# Designing a minibinder for a bacterial Zona occludens toxin domain

The surface covered by this helical minibinder is a patchwork of loops and helices, with aromatic, aliphatic and charged side chains. It belongs to a bacterial Zona occludens toxin N-terminal domain-containing protein.

Target sequence: MTQKIAYLDISPRQTGKTSRLVKLANQLSADGHLVVYVAIPALVNGLREQMPHVTVLADGARLLDSVDPLKAIWFYDEFDWLTSTEIRQGGYYATTAQRVRTLGVDNPDNDLLMRLLEANGFRFERHFWPFGLEDDWLNTLRAEYTPEQFRALFLGEFLQ

Starting binder: SLNEEVVSKLRQVEENKDNFSKKHQLNEELKELMPNVKNEKIRKWFGKLFIDFLREMIKVLMQ

In silico complex, binder last:
């Protein structure tokens, strides 16, 4: 049985991934769906405030026994940085890539990001900052990170 | 006004230096407002705070 997901966003840091997921999660919850949203622990309390009717879990937290995981619509925010990401039928996934994958080495059989890409029909969204910054901000970041880190974190690259 | 709303949020970012979750929410809100901000001093102020927060977020992700 082929697993399919509903949404895949692979974008640079701070490009609105969380805002887009929160909007979708709140819409689905308002429509009567049971929604479970997994995030890094540092954001959980703030996300609960923004999504009072969505079950927000820290990475690695267990779902309450009273909640059926097969009836929930799952959201994984920053999934490439989580330890507990699972591929869920109809799930919603967003991340900045933690590393750049290499075609022919990384594939759907051995890499979670590549498997999610396959589960989304090899389609994904990529979004960039909608605003201008001072000319040298990229150059400042380029000096602080390896070339690979820079491409993944700030250019949204994930596969070479 | 747009500038007043943005300035208020920028002050809140500075006032919440120890509240990562609040700064994250403010930065998300600011991203939607900034395309229409023309004031260069406000844009430079945002740019500095945005870059500082990017660095902080990466450290949090790496834990």
């Amino acid at each position: 049985m082929t697993q399919k997901i509903a949404y895949l966003d692979i974008s640079p840091r701070q490009t609105g991934k969380t805002s887009r997921l929160v909007k979708l999660a709140n819409q689905l919850s308002a429509d009567g769906h049971l929604v479970v949203y997994v995030a890094i622990p540092a954001l959980v309390n703030g996300l609960r405030e923004q999504m009072p009717h969505v079950t927000v879990l820290a990475d690695g937290a267990r779902l309450l026994d009273s909640v059926d995981p097969l009836k929930a619509i799952w959201f994984y925010d920053e999934f490439d940085w989580l330890t507990s990401t699972e591929i869920r039928q109809g799930g919603y996934y967003a991340t900045t890539a933690q590393r750049v994958r290499t075609l022919g080495v990384d594939n759907p059989d051995n890499d979670l990001l590549m498997r999610l890409l396959e589960a989304n029909g090899f389609r994904f969204e990529r979004h960039f900052w909608p605003f201008g910054l001072e000319d040298d901000w990229l150059n400042t970041l380029r000096a602080e990170y390896t070339p690979e880190q820079f491409r993944a974190l700030f250019l949204g690259e994930f596969l070479q | 006004s747009l500038n007043e709303e943005v300035v208020s949020k920028l002050r809140q970012v500075e006032e919440n230096k120890d509240n990562f979750s609040k700064k994250h929410q403010l930065n998300e809100e600011l991203k939607e407002l900034m395309p229409n901000v023309k004031n260069e001093k406000i844009r430079k102020w945002f740019g500095k705070l945005f870059i500082d927060f990017l660095r902080e977020m990466i450290k949090v992700l790496m834990q």

The binder's second helix runs from target L43 and Q50, past T18, to the loop carrying F131. Its third helix runs from that loop toward target R13, E144 and W81.

All structures and effects here are a model's predictions, plausible but unconfirmed by experiment. Each candidate makes replacements in the running best, initially the starting binder, and is compared with it.

## 1. F20→M/F50→V

Problem: What follows from F20→M/F50→V, in the second and third helices respectively?

Solution: The pair is predicted to diminish binding greatly. Binder F20 lay against target A42 and L43, while binder F50 nestled among target Q14, W129, F131 and L133. The candidate cannot be placed reliably. Losing aromatic bulk probably hurts, but neither replacement can be blamed alone.

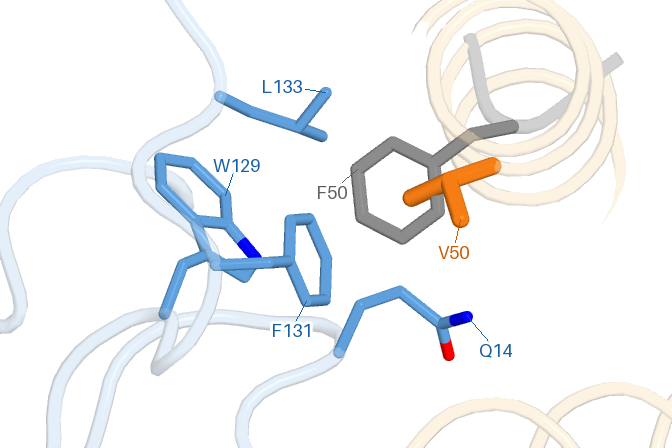
F50→V, with the old side chain gray, the new one orange, and target Q14, W129, F131 and L133 blue. Dashes in these pictures mark polar contacts in a single prediction; the text goes by what most predictions agree on, which may be fewer bonds.

## 2. F46→W

Problem: How does F46→W, a larger aromatic in the third helix, fare?

Solution: It is predicted to diminish binding. The phenylalanine met target F131, and with tryptophan no dependable arrangement emerges. The larger ring may not fit beside this loop.

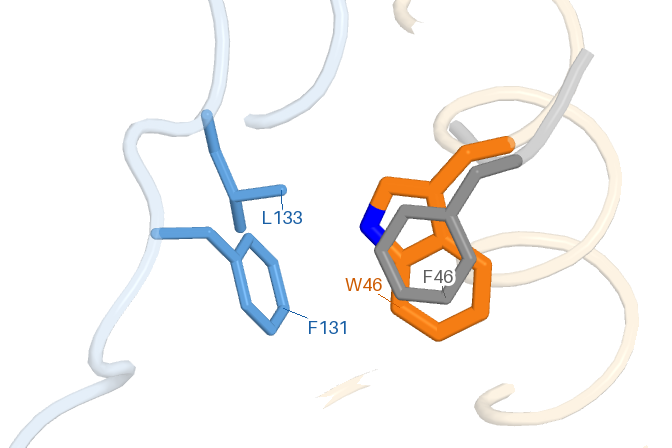
F46→W beside target F131 and L133.

## 3. K44→A

Problem: K44→A removes a positive charge from the third helix. What happens?

Solution: Predicted binding stays about level. Neither side chain holds a lasting target contact, so there is apparently little to lose. The starting binder remains the running best.

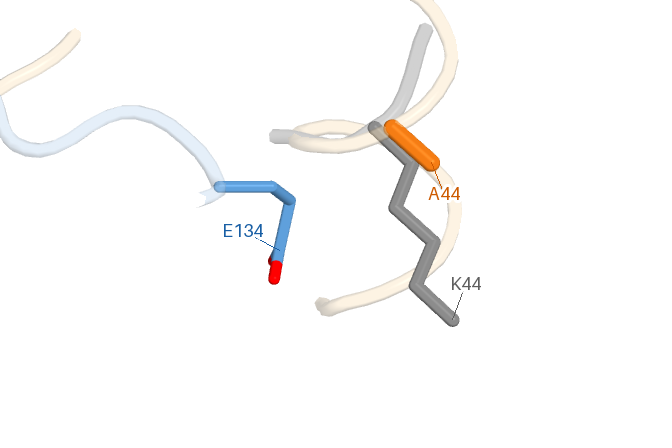
K44→A with target E134.

## 4. R43→I

Problem: What does R43→I, a hydrophobic replacement one position earlier, do?

Solution: Little change in binding is expected. Arginine only grazed target G132, and isoleucine finds no regular partner. Binder M57 also loses contact with target I40, at no evident cost.

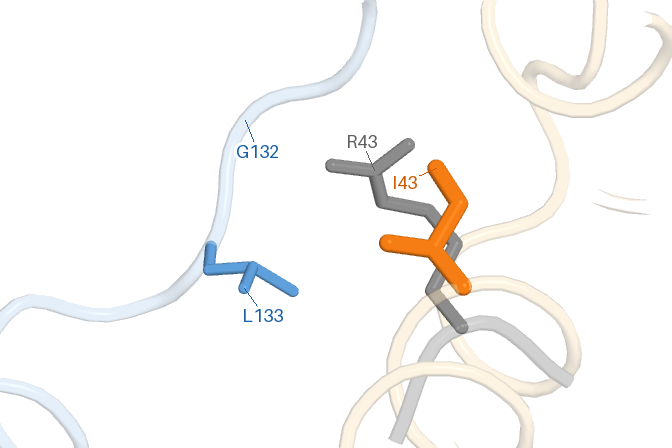
R43→I with target G132 and L133.

## 5. H24→F/K44→N

Problem: H24→F/K44→N alters the second and third helices. What is the effect?

Solution: Modelled binding is much the same. Phenylalanine keeps histidine's contacts with target T18 and L43 and adds Q14, while binder position 44 stays unengaged. Binder R55 gains a hydrogen bond to target T140, and binder M57 leaves target I40. New contacts need not bring a net gain.

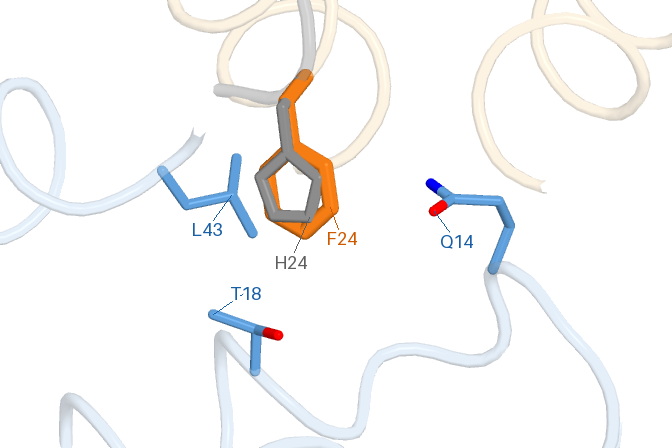
H24→F among target Q14, T18 and L43.

## 6. K44→I

Problem: Does K44→I, a branched hydrocarbon on the third helix, shift the prediction?

Solution: Hardly at all. Like lysine, isoleucine makes no persistent target contact, so its hydrophobic surface presumably goes unused.

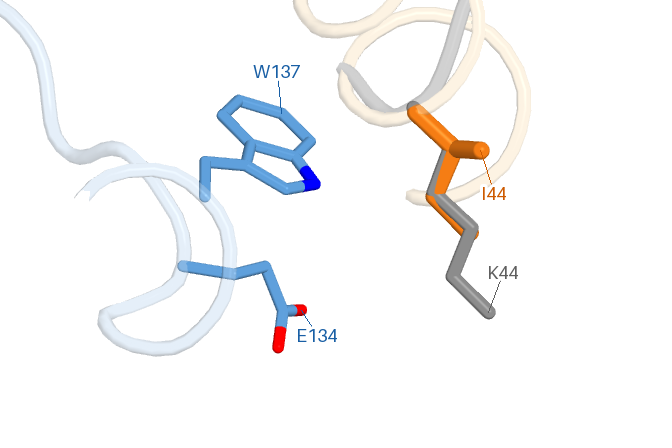
K44→I with target E134 and W137.

## 7. K44→R

Problem: What about K44→R, which preserves the charge?

Solution: This is predicted to leave binding essentially unchanged. Arginine brushes target E134 and W137, where lysine had no steady hold, but the touch seems too light to matter.

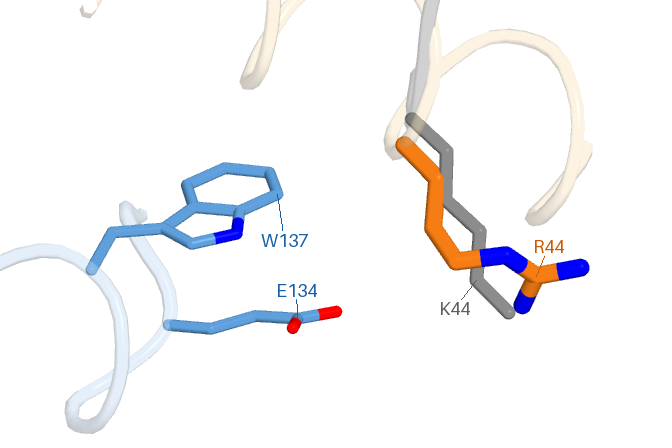
K44→R near target E134 and W137.

## 8. H24→S/P35→W

Problem: H24→S/P35→W shrinks one second-helix residue and enlarges another. What results?

Solution: Computed binding scarcely moves. Serine gives up target T18 and L43, and tryptophan keeps proline's contact with target P130 but not F131. Binder K31 gains a hydrogen bond to target Q14, while binder F20, S21 and Q25 lose target A42, G46 and Q50 respectively. The contacts do not explain why these losses cost so little.

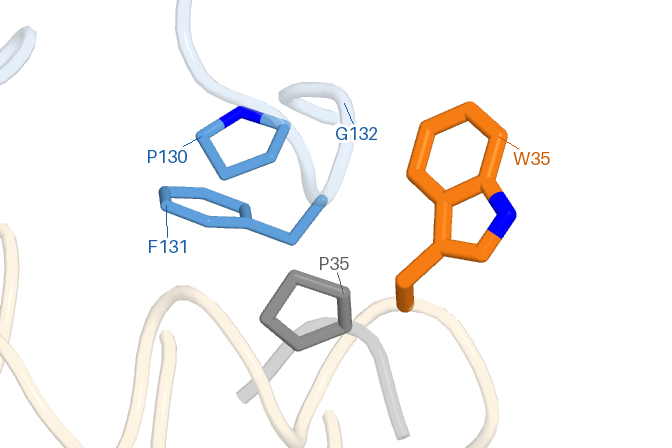
P35→W beside target P130, F131 and G132.

## 9. R55→P

Problem: How does the design respond to R55→P in the third helix?

Solution: Proline is predicted to diminish binding sharply. Arginine rested against target E144 and formed a salt bridge with it, whereas the candidate has no trustworthy placement. Proline removes the charge and lacks the backbone hydrogen a helix needs, so either effect could contribute.

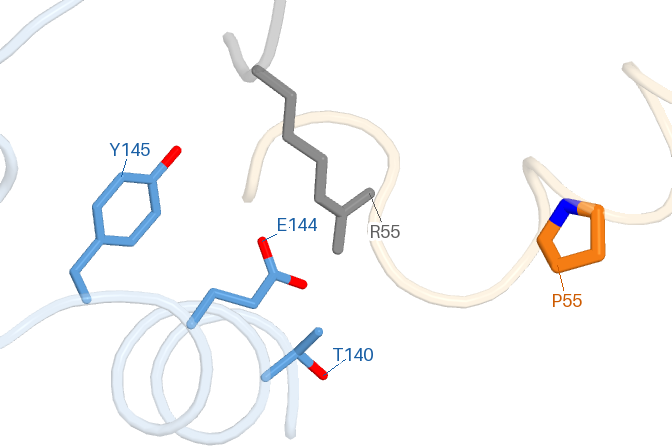
R55→P, overlaid on the earlier design's pose, with target T140, E144 and Y145.

## 10. Q25→R/K31→D

Problem: Q25→R/K31→D redistributes charge along the second helix. What follows?

Solution: Together these are predicted to boost binding, and the candidate becomes the running best. Arginine lies against target Q50, as glutamine did. Aspartate keeps lysine's contact with target F131 but drops T15, and binder M57 parts from target I40. These contacts offer no clear reason for the gain, and neither replacement can take sole credit.

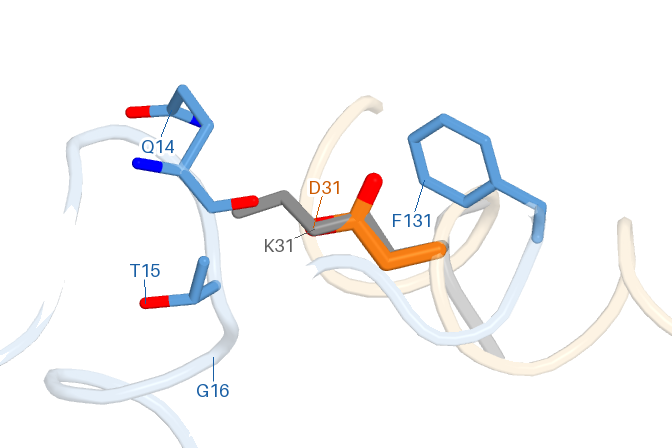
K31→D with target Q14, T15, G16 and F131.

## 11. D31→V

Problem: What happens when D31→V makes that second-helix position nonpolar?

Solution: A boost in binding is predicted, and valine is carried forward. Aspartate touched target F131, while valine reaches both P130 and F131. A compact, uncharged side chain plausibly suits these rings better. Farther away, binder M62 gains contact with target W81.

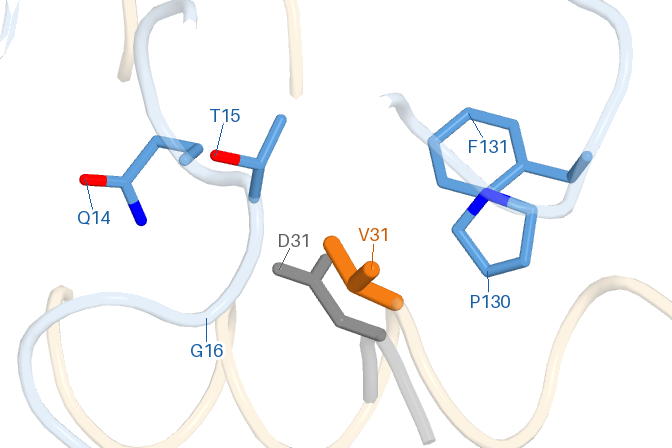
D31→V with target Q14, T15, G16, P130 and F131.

## 12. M57→D

Problem: M57→D exchanges a hydrophobic third-helix residue for an acid. How does it fare?

Solution: It is predicted to boost binding greatly and joins the running best. Methionine simply leaned on target R13, whereas aspartate forms a salt bridge with it. Pairing that positive charge likely outweighs the contacts lost between binder L54 and target F154, and between binder L61 and target I40.

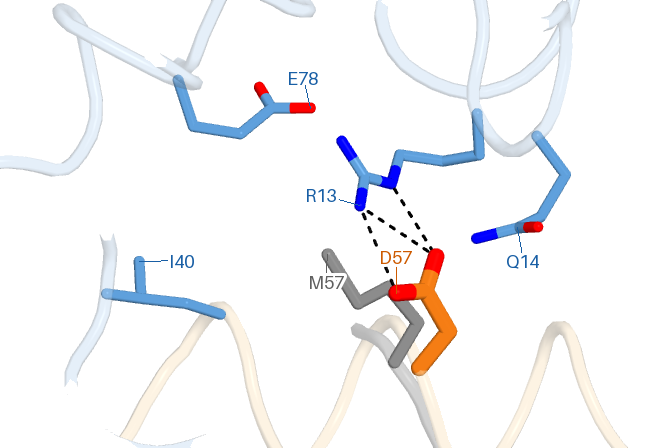
M57→D with target R13, Q14, I40 and E78.

## 13. V31→T

Problem: What does V31→T do by introducing a hydroxyl on the second helix?

Solution: Predicted binding holds steady, and valine stays. Both residues touch target P130 and F131, suggesting that their shared branched shape matters more than strict hydrophobicity. Binder E28 shifts its packing from target G16 to S19.

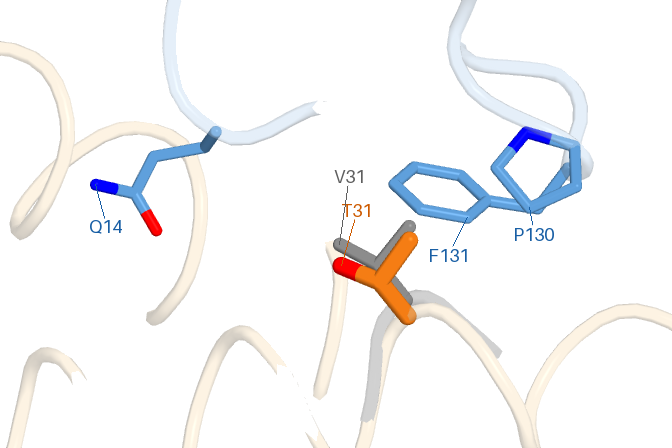
V31→T near target Q14, P130 and F131.

## 14. M62→Q

Problem: M62→Q puts an amide near the end of the third helix. What changes?

Solution: Very little in modelled binding, so methionine is retained. Glutamine also rests on target W81, perhaps because its similar length serves equally well.

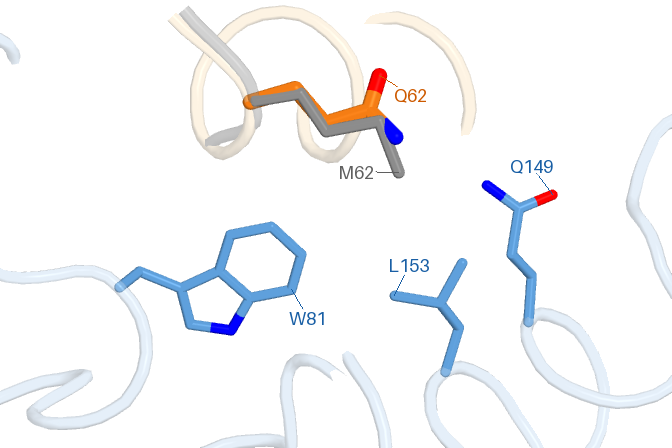
M62→Q with target W81, Q149 and L153.

## 15. K48→E

Problem: What comes of K48→E, a charge reversal on the third helix?

Solution: Binding is expected to stay about the same, and lysine remains. It only skimmed target W137, and glutamate has no lasting partner, so charge here seems unimportant. Binder L54 loses contact with target R13 without an apparent penalty.

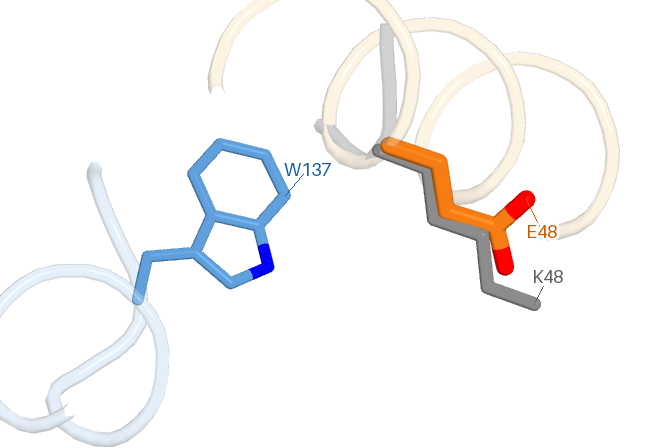
K48→E with target W137.

## 16. H24→F

Problem: How does H24→F perform alone in the second helix of the running best?

Solution: It is predicted to be roughly neutral, and histidine is kept. Both rings sit against target T18 and L43. Histidine's hydrogen bond to target Q14 gives way to packing, possibly an even trade, and binder E28 moves its packing from target G16 to S19.

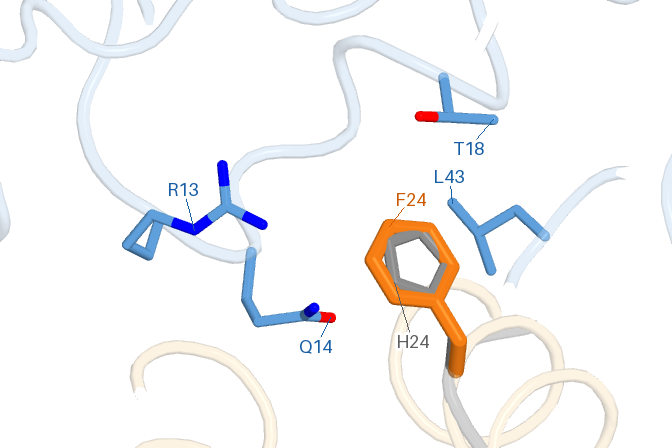
H24→F among target R13, Q14, T18 and L43.

## What the target favors

The overall best carries Q25→R/K31→V/M57→D. These replacements are predicted to boost binding greatly over the start, with a confidently modelled interface.

Final binder: SLNEEVVSKLRQVEENKDNFSKKHRLNEELVELMPNVKNEKIRKWFGKLFIDFLREDIKVLMQ

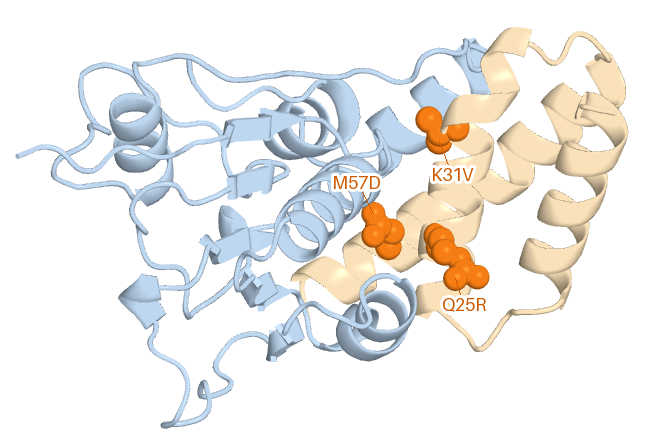
The final complex, with the target pale blue, the binder pale orange and side chains that differ from the start as orange spheres.

The predictions favor an acid at binder position 57 facing target R13, and a compact, uncharged, branched residue at 31 against target P130 and F131. They also favor keeping binder R55 opposite target E144, and phenylalanines at 20, 46 and 50, although 20 and 50 were only tested together. Binder R25 is likewise untested alone.

In the model, binder E28 hydrogen-bonds to target T18 and S19, and binder I51, F53, L54, I58 and L61 supply a hydrophobic face, though none was varied. Binder positions 24, 35, 43, 44, 48 and 62 tolerate the replacements tried without benefiting. The predictions argue against proline at 55, tryptophan at 46, and removing the rings at 20 and 50 together.